# Side-chain swaps in a minibinder against an HNH nuclease domain protein

A lone tryptophan, set on a helix beside loops bearing isoleucines and polar side chains, marks the site studied here. The target is an HNH nuclease domain-containing protein from Actinomycetes, and the binder is a helical miniprotein of 66 residues. Every structure and verdict on binding below comes from computation, not experiment.

Target sequence: MNNPRRLNSARRNKLRARVLATYTHCHLCGKPVDKSLAGTVLPGAPEVDEIIPVSRGGNPYAFENCQLAHRACNRLKSNHTTAWARARLAQQPPELGAGRVNETSMW

Starting binder: MEQLEKAISKVVEAIRSLEEAQEILREDGSDEAEIIIGILSFAKGLLIKIYQLLDEQIAKEEARNQ

The predicted pose of the binder on its target:
């Protein structure tokens, strides 16, 4: 008998894998997402952004309710609209760490 | 304003109804059911776009109120 909590975890992992497999760029800033950063707290790490939040009845397990974003971009959006976040990031691109900094100076 | 919020509520309700249909079809498990589940997912995607437009309209109207 499946534990409801365990089943939900598996469904979220499957959904995340599908989102990461389907999209290559952050839908907020338009720049590529380094999938190798998955599971980290780095600003460039991939996150799933929900279009309709659960608090408004959105389904966190529905692929069509999900988009790919950088962690930093998703945190900048916070409680603002997607349109607001996209406009802001177009003017001030996010700091994503090594991929944002001069690559020849990486250590 | 109140009518836009009512419209959003109905759109979200419609999405939930399609998800219930998908759950019923998943219990069937046939190849035919899987195809229909996919079509329902496309329909949900259209409703989510409608949600986004309504939500943005509400935000614009709230910003205009002074």
């Amino acid at each position: 008998m499946n534990n409801p909590r365990r089943l939900n975890s598996a469904r979220r992992n499957k959904l995340r894998a599908r989102v990461l497999a389907t999209y290559t760029h952050c839908h907020l800033c338009g720049k590529p997402v380094d999938k190798s950063l998955a599971g980290t707290v780095l600003p460039g790490a991939p996150e799933v952004d929900e279009i309709i939040p659960v608090s408004r009845g959105g389904n966190p397990y529905a692929f069509e309710n999900c988009q790919l974003a950088h962690r930093a971009c998703n945190r900048l959006k916070s409680n603002h609209t997607t349109a607001w976040a996209r406009a802001r990031l177009a003017q001030q691109p996010p700091e994503l760490g090594a991929g944002r900094v001069n690559e020849t100076s990486m250590w | 304003m109140e009518q836009l919020e009512k419209a959003i509520s109905k759109v979200v309700e419609a999405i939930r109804s399609l998800e219930e249909a998908q759950e019923i079809l998943r219990e069937d498990g046939s190849d035919e059911a899987e195809i229909i589940i996919g079509i329902l997912s496309f329909a949900k995607g259209l409703l989510i776009k409608i949600y986004q437009l309504l939500d943005e309209q509400i935000a614009k109207e709230e910003a205009r109120n002074q």

In the starting model, binder helix 1 meets target Arg56, Gly57 and Asn59. Helix 2 sets Ile48, Tyr51 and Gln52 against the target's Ile51–Ile52 patch, while its Lys44 pairs with target Glu64. Each candidate is made from the parent, meaning the best design so far.

## p.Glu19Thr/p.Gly45Gln

What happens when binder position 19 shrinks and position 45 grows? The pair is predicted to be damaging, and the parent stays. Glu19 originally hydrogen-bonds to target Asn59, and Gly45 grazes target Glu64. The candidate cannot be placed reliably on the target, so neither swap can be singled out.

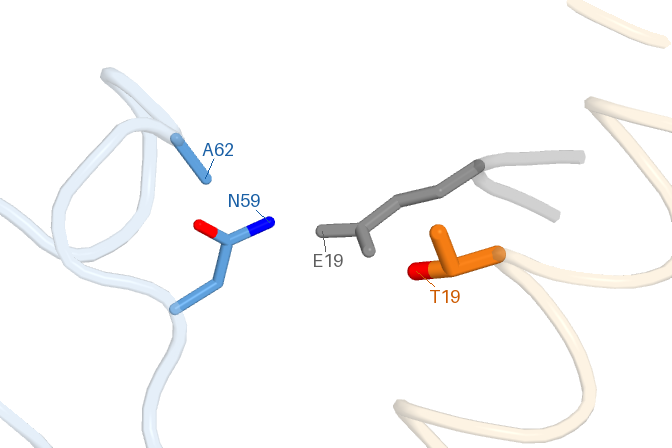
The p.Glu19Thr swap near target Asn59 and Ala62, with the old side chain gray, the new one orange and target residues blue. Dashes in these pictures mark polar contacts in a single prediction; the text counts only contacts that most of the models share.

## p.Ile8Met

Does flexible methionine suit helix 1 better than branched isoleucine? The swap is predicted to be advantageous and is carried forward. Ile8 brushes target Arg56, whereas Met8 has no lasting contact. Elsewhere, binder Tyr51 and Asp55 give up their polar links to that arginine, and Asp55 now hydrogen-bonds to target Thr81 and the backbone of target Ala83. The benefit may therefore be indirect, through a shift in how helix 2 sits.

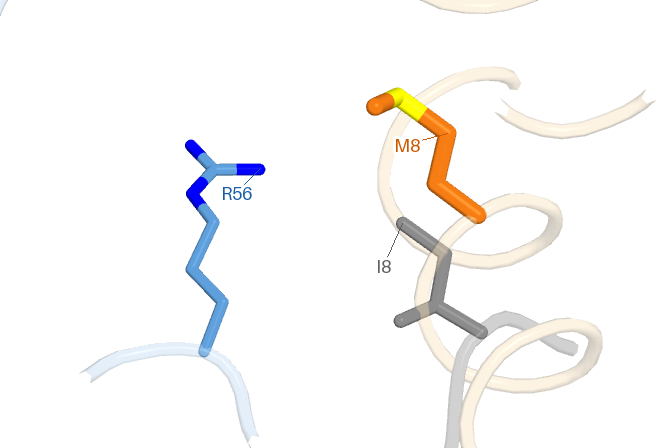
The p.Ile8Met swap beside target Arg56.

## p.Asn65Ser

Does a serine near the binder's C terminus matter? It is predicted to be tolerated, with no real change, and the parent is kept. Neither side chain makes steady contact with the target from this end of helix 2.

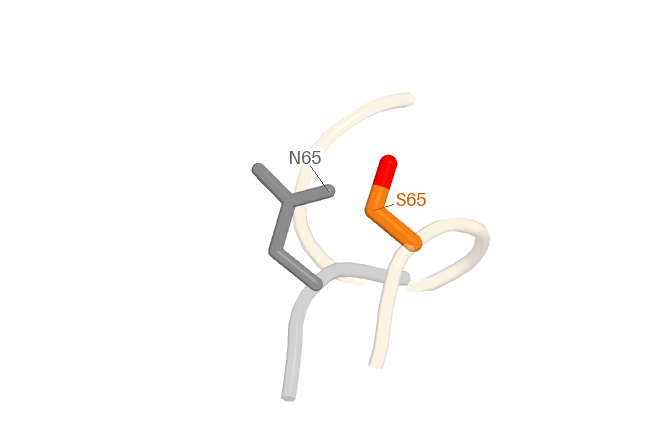
The p.Asn65Ser swap, with no target residue near enough to draw.

## p.Asp55Asn/p.Glu56Arg

What if neighboring acids on helix 2 become an amide and a base? The result is a large predicted loss. Binder Asp55 hydrogen-bonds to target Thr81 and the backbone of Thr82 and Ala83, while Asn55 only skims target Arg56. The binder's new arginine also loses Glu56's faint contact with target Ala83 and Arg86. Carboxylates suit the exposed backbone NH groups at the start of a helix, so losing Asp55 is a plausible cause, though not isolated here.

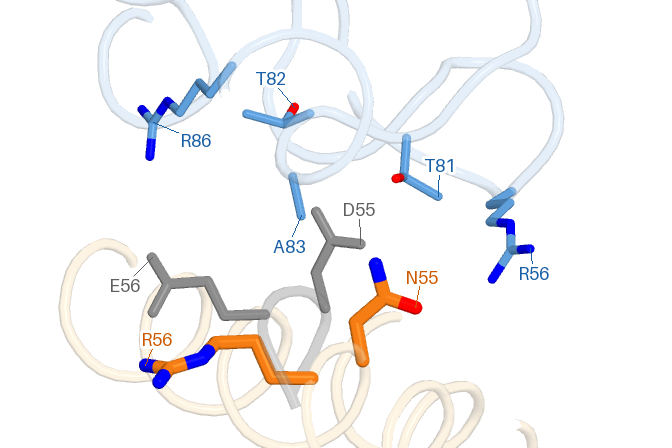
The p.Asp55Asn/p.Glu56Arg swaps with target Arg56, Thr81, Thr82, Ala83 and Arg86.

## p.Ser9Asn/p.Ala33Ser

How does a small polar swap on each helix fare? The pair is predicted to be neutral and is not kept. Binder Asn9 makes a hydrogen bond to target Arg56 that Ser9 lacks, while position 33 stays off the interface. The new bond may merely replace bonds to water.

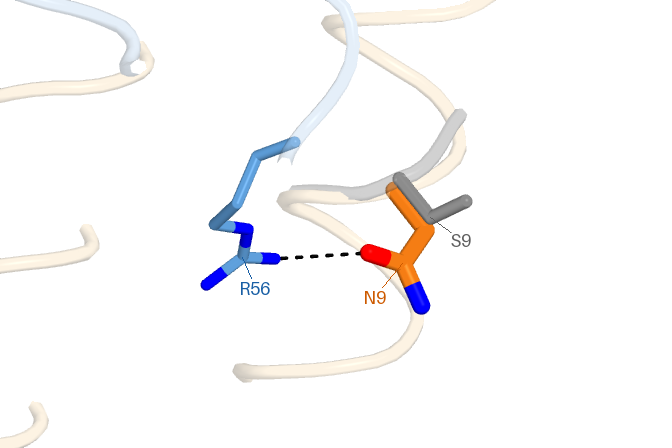
The p.Ser9Asn swap next to target Arg56.

## p.Glu19Asn/p.Ala59Glu

What comes of removing an acid from helix 1 and adding one to helix 2? This is predicted to be severely damaging. Binder Asn19 only grazes target Gly57 and Asn59, losing Glu19's hydrogen bond, and binder Val12 no longer rests on Gly57. Binder Glu59 sits closer against target Ala83 than alanine does and forms a salt bridge with target Arg88, but these additions apparently cannot offset the cost.

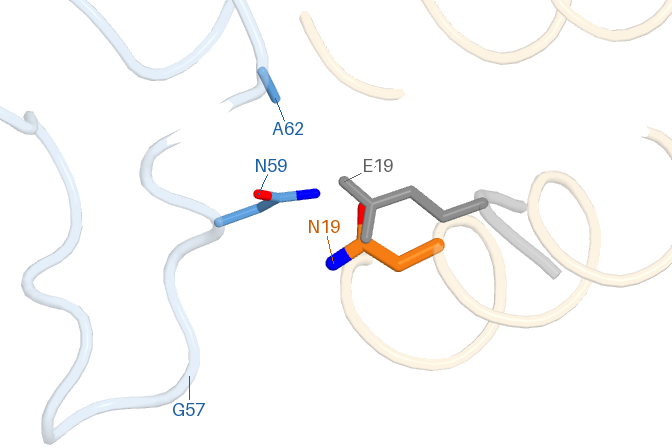
The p.Glu19Asn swap with target Gly57, Asn59 and Ala62.

## p.Met8Leu/p.Arg16Val

How do branched hydrophobic residues do at these helix 1 positions? They bring a large predicted loss. Binder Arg16 lies against target Gly57, which Val16 scarcely reaches, and Leu8 brushes target Arg56. Binder Glu56 and Ala59 gain packing on the target, but Asp55 loses its hydrogen bonds to target Thr81 and Ala83. Those bonds arrive with Met8, hinting that methionine supports them, although the valine may share the blame.

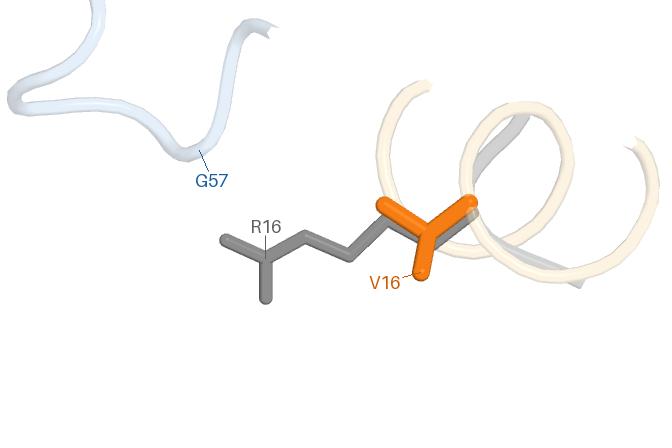
The p.Arg16Val swap beside target Gly57.

## p.Met8Phe/p.Lys44Arg

What about an aromatic ring at binder position 8 and a bulkier base at 44? The candidate is predicted to be strongly damaging. Phe8 lightly touches target Arg56. Arg44 keeps the salt bridge to target Glu64 but lacks lysine's packing against it. These modest differences do not fully explain so large a drop.

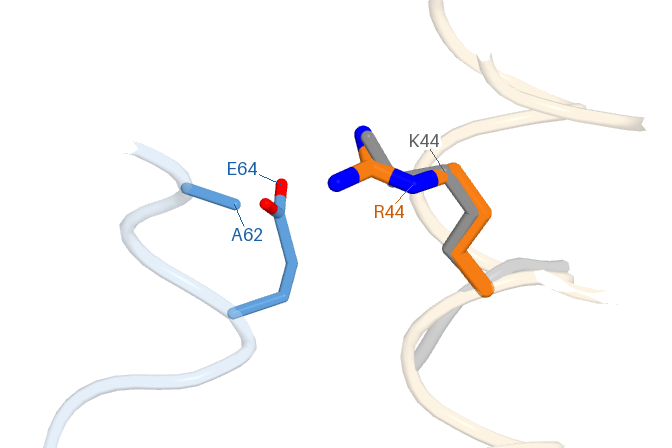
The p.Lys44Arg swap with target Ala62 and Glu64.

## p.Ile48Leu/p.Tyr51Ile

Can the middle of helix 2 take other hydrophobic shapes? The swaps give a heavy predicted loss. In the parent, Ile48 nestles against target Ile51, Glu64 and Asn65, and Tyr51 covers target Ile52. The candidate has no dependable modelled placement, which suggests that shape matters here as well as hydrophobicity.

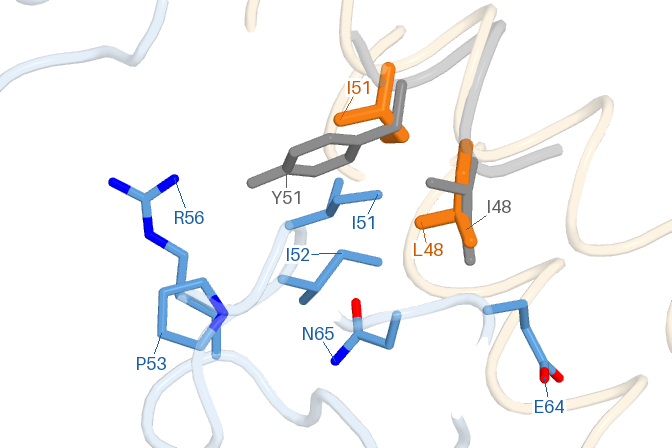
The p.Ile48Leu/p.Tyr51Ile swaps among target Ile51, Ile52, Pro53, Arg56, Glu64 and Asn65.

## p.Ile15Thr/p.Glu19Asp

What do a threonine and a shorter acid do for helix 1? They yield a predicted gain, and this candidate becomes the parent. Thr15, like Ile15, just reaches target Ile52. Asp19 keeps the hydrogen bond and packing with target Asn59, but its charge no longer sits close to target Glu64. Binder Ser41 gains a hydrogen bond to that glutamate, and Ile48 gains contact with target Ile52. Reduced repulsion is a reasonable explanation, though neither swap is tested alone.

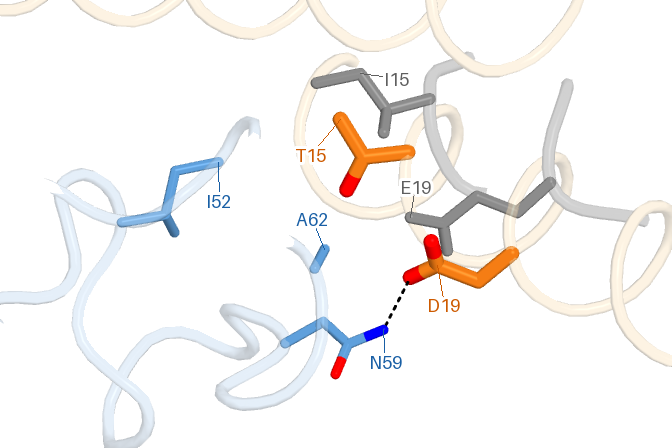
The p.Ile15Thr/p.Glu19Asp swaps with target Ile52, Asn59 and Ala62.

## p.Ser9Asn/p.Glu20Ser

Does Asn9 behave differently alongside a serine at binder position 20? The pair is predicted to be tolerated without benefit, so the parent stands. Asn9 again bonds to target Arg56, position 20 has no stable contact either way, and binder Arg16 loses a hydrogen bond to the backbone of target Gly57. The changes may cancel, or each may count for little.

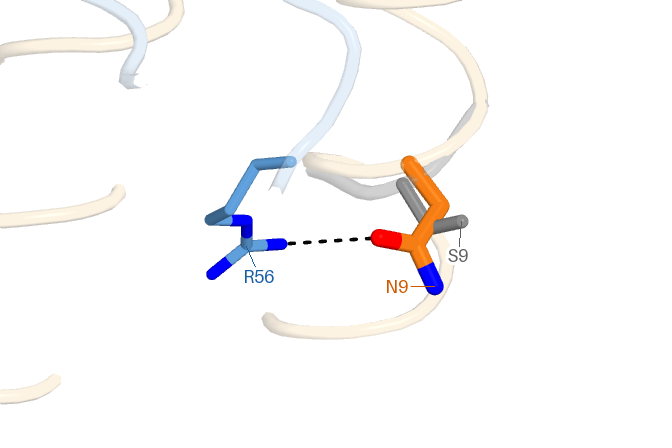
The p.Ser9Asn swap facing target Arg56.

## p.Gly45Ala/p.Ala59Val

What does a little more hydrophobic bulk do on helix 2? It is predicted to be advantageous, and both swaps pass into the parent. Ala45, like glycine, only skims target Glu64. Val59 settles against target Ala83 and Trp84, where alanine hardly reaches Ala83. Binder Asp55 gains packing on that same alanine and a hydrogen bond to the backbone of target Thr82, while binder Arg16 loses its bond to target Gly57. The contacts point toward valine, without proving it responsible.

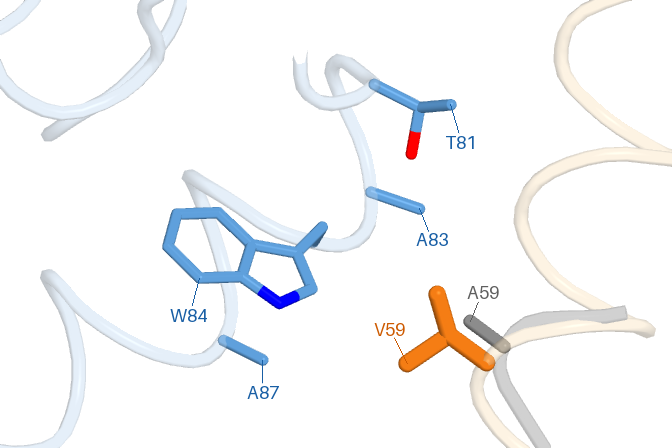
The p.Ala59Val swap with target Thr81, Ala83, Trp84 and Ala87.

## p.Asp55Ser

Can a hydroxyl stand in for the carboxylate at binder position 55? The swap is predicted to be damaging. Ser55 still touches target Thr81, but the hydrogen bonds to that residue and to the backbone of target Thr82 and Ala83 disappear. This single swap supports the idea that aspartate's reach and charge suit the start of the target helix.

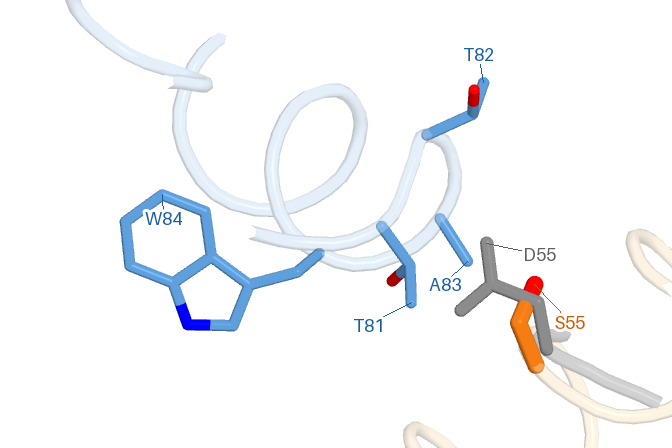
The p.Asp55Ser swap with target Thr81, Thr82, Ala83 and Trp84.

## p.Ile48Leu/p.Tyr51Val

How does leucine at binder position 48 fare with valine at 51? The outcome is a steep predicted loss. Leu48 keeps isoleucine's partners and also touches target Ile52. Val51 reaches only Ile52, whereas tyrosine spans target Ile51 and Ile52. Losing the ring's broad surface is a likely cause, but both candidates that remove it also carry Leu48, so the effects cannot be separated.

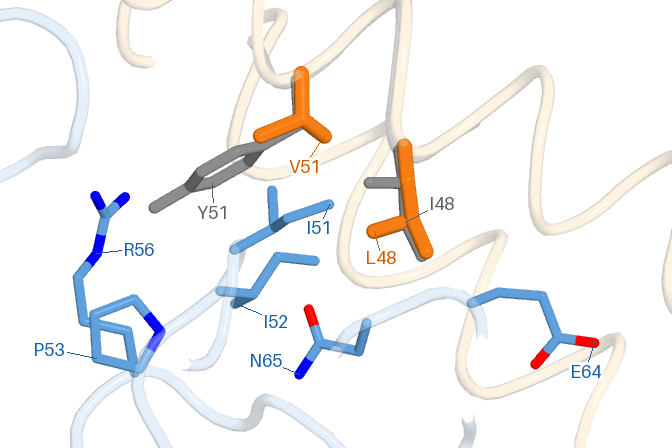
The p.Ile48Leu/p.Tyr51Val swaps among target Ile51, Ile52, Pro53, Arg56, Glu64 and Asn65.

## p.Ala45Ile

Is there room for isoleucine at binder position 45? It is predicted to be tolerated, about level with the parent, so alanine stays. Ile45 presses against target Glu64, which Ala45 only grazes. Hydrophobic contact with a charged side chain probably offers little reward.

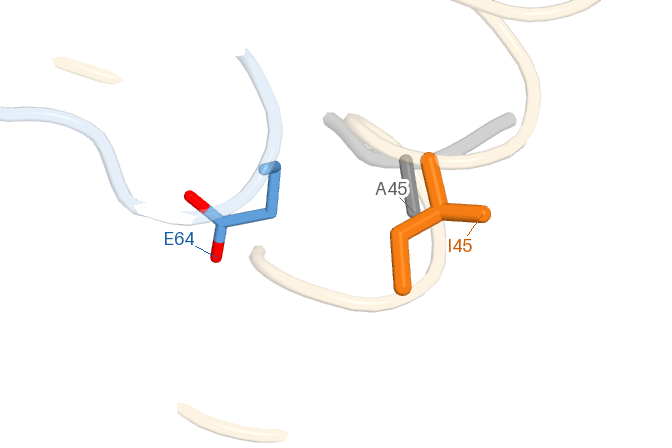
The p.Ala45Ile swap beside target Glu64.

## p.Leu18Ala/p.Glu62Lys

What follows from trimming a helix 1 leucine and reversing a helix 2 charge? The prediction is essentially unchanged, and the parent remains. Neither binder position engages the target steadily before or after, which fits that result.

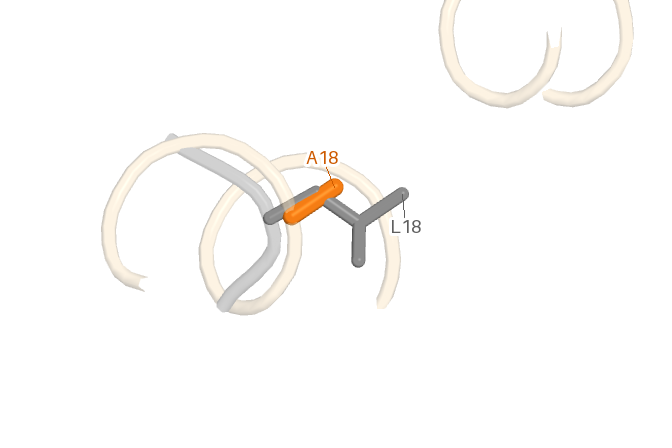
The p.Leu18Ala swap, with no target residue within drawing range.

## p.Val59Trp

Does the target's tryptophan favor another tryptophan opposite it? The swap is a predicted loss, and valine is retained. Binder Trp59 keeps contact with target Ala83 and Trp84 and extends to Ala87, but binder Asp55 loses its packing against Ala83. The large ring may push the helices apart near that aspartate.

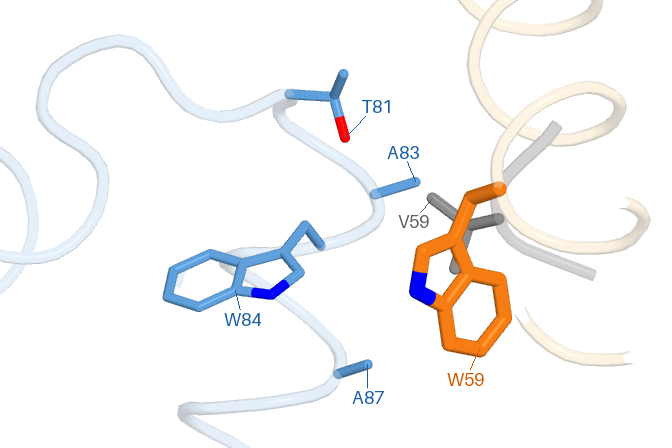
The p.Val59Trp swap with target Thr81, Ala83, Trp84 and Ala87.

## The resulting design

The best design overall carries p.Ile8Met/p.Ile15Thr/p.Glu19Asp/p.Gly45Ala/p.Ala59Val. It represents a large predicted gain over the start, and its interface is modelled with confidence.

Final binder: MEQLEKAMSKVVEATRSLDEAQEILREDGSDEAEIIIGILSFAKALLIKIYQLLDEQIVKEEARNQ

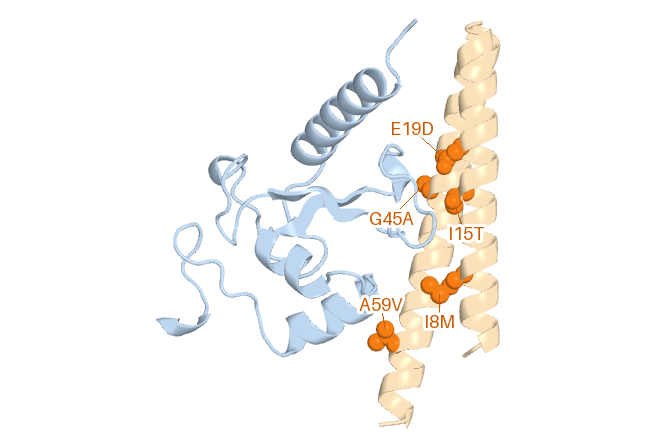
The whole final complex, with the target pale blue, the binder pale orange and side chains that differ from the start as orange spheres.

## What this target wants from a binder

The predictions favor a hydrophobic center flanked by well-placed polar groups. Binder Ile48, Tyr51 and Gln52, joined by Val12, cover the target's Ile51–Ile52 patch. On one side, binder Asp55 bonds to target Thr81 and the adjoining backbone, while a modest hydrophobic residue, Val59, meets target Ala83 and Trp84. On the other, a short acid at binder position 19 engages target Asn59, and binder Ser41 and Lys44 hold target Glu64. Methionine is favored at binder position 8 despite lacking steady contact.

The predictions argue against replacing binder Asp55 or putting tryptophan at 59. With less certainty, because the swaps come in pairs, they also disfavor neutral residues at 19, glutamate at 59, and changes to Met8, Arg16, Lys44 or the Ile48 and Tyr51 pair. Extra contact from binder Asn9 or Ile45 brings no evident predicted gain, so preserving the central packing and flanking hydrogen bonds comes first.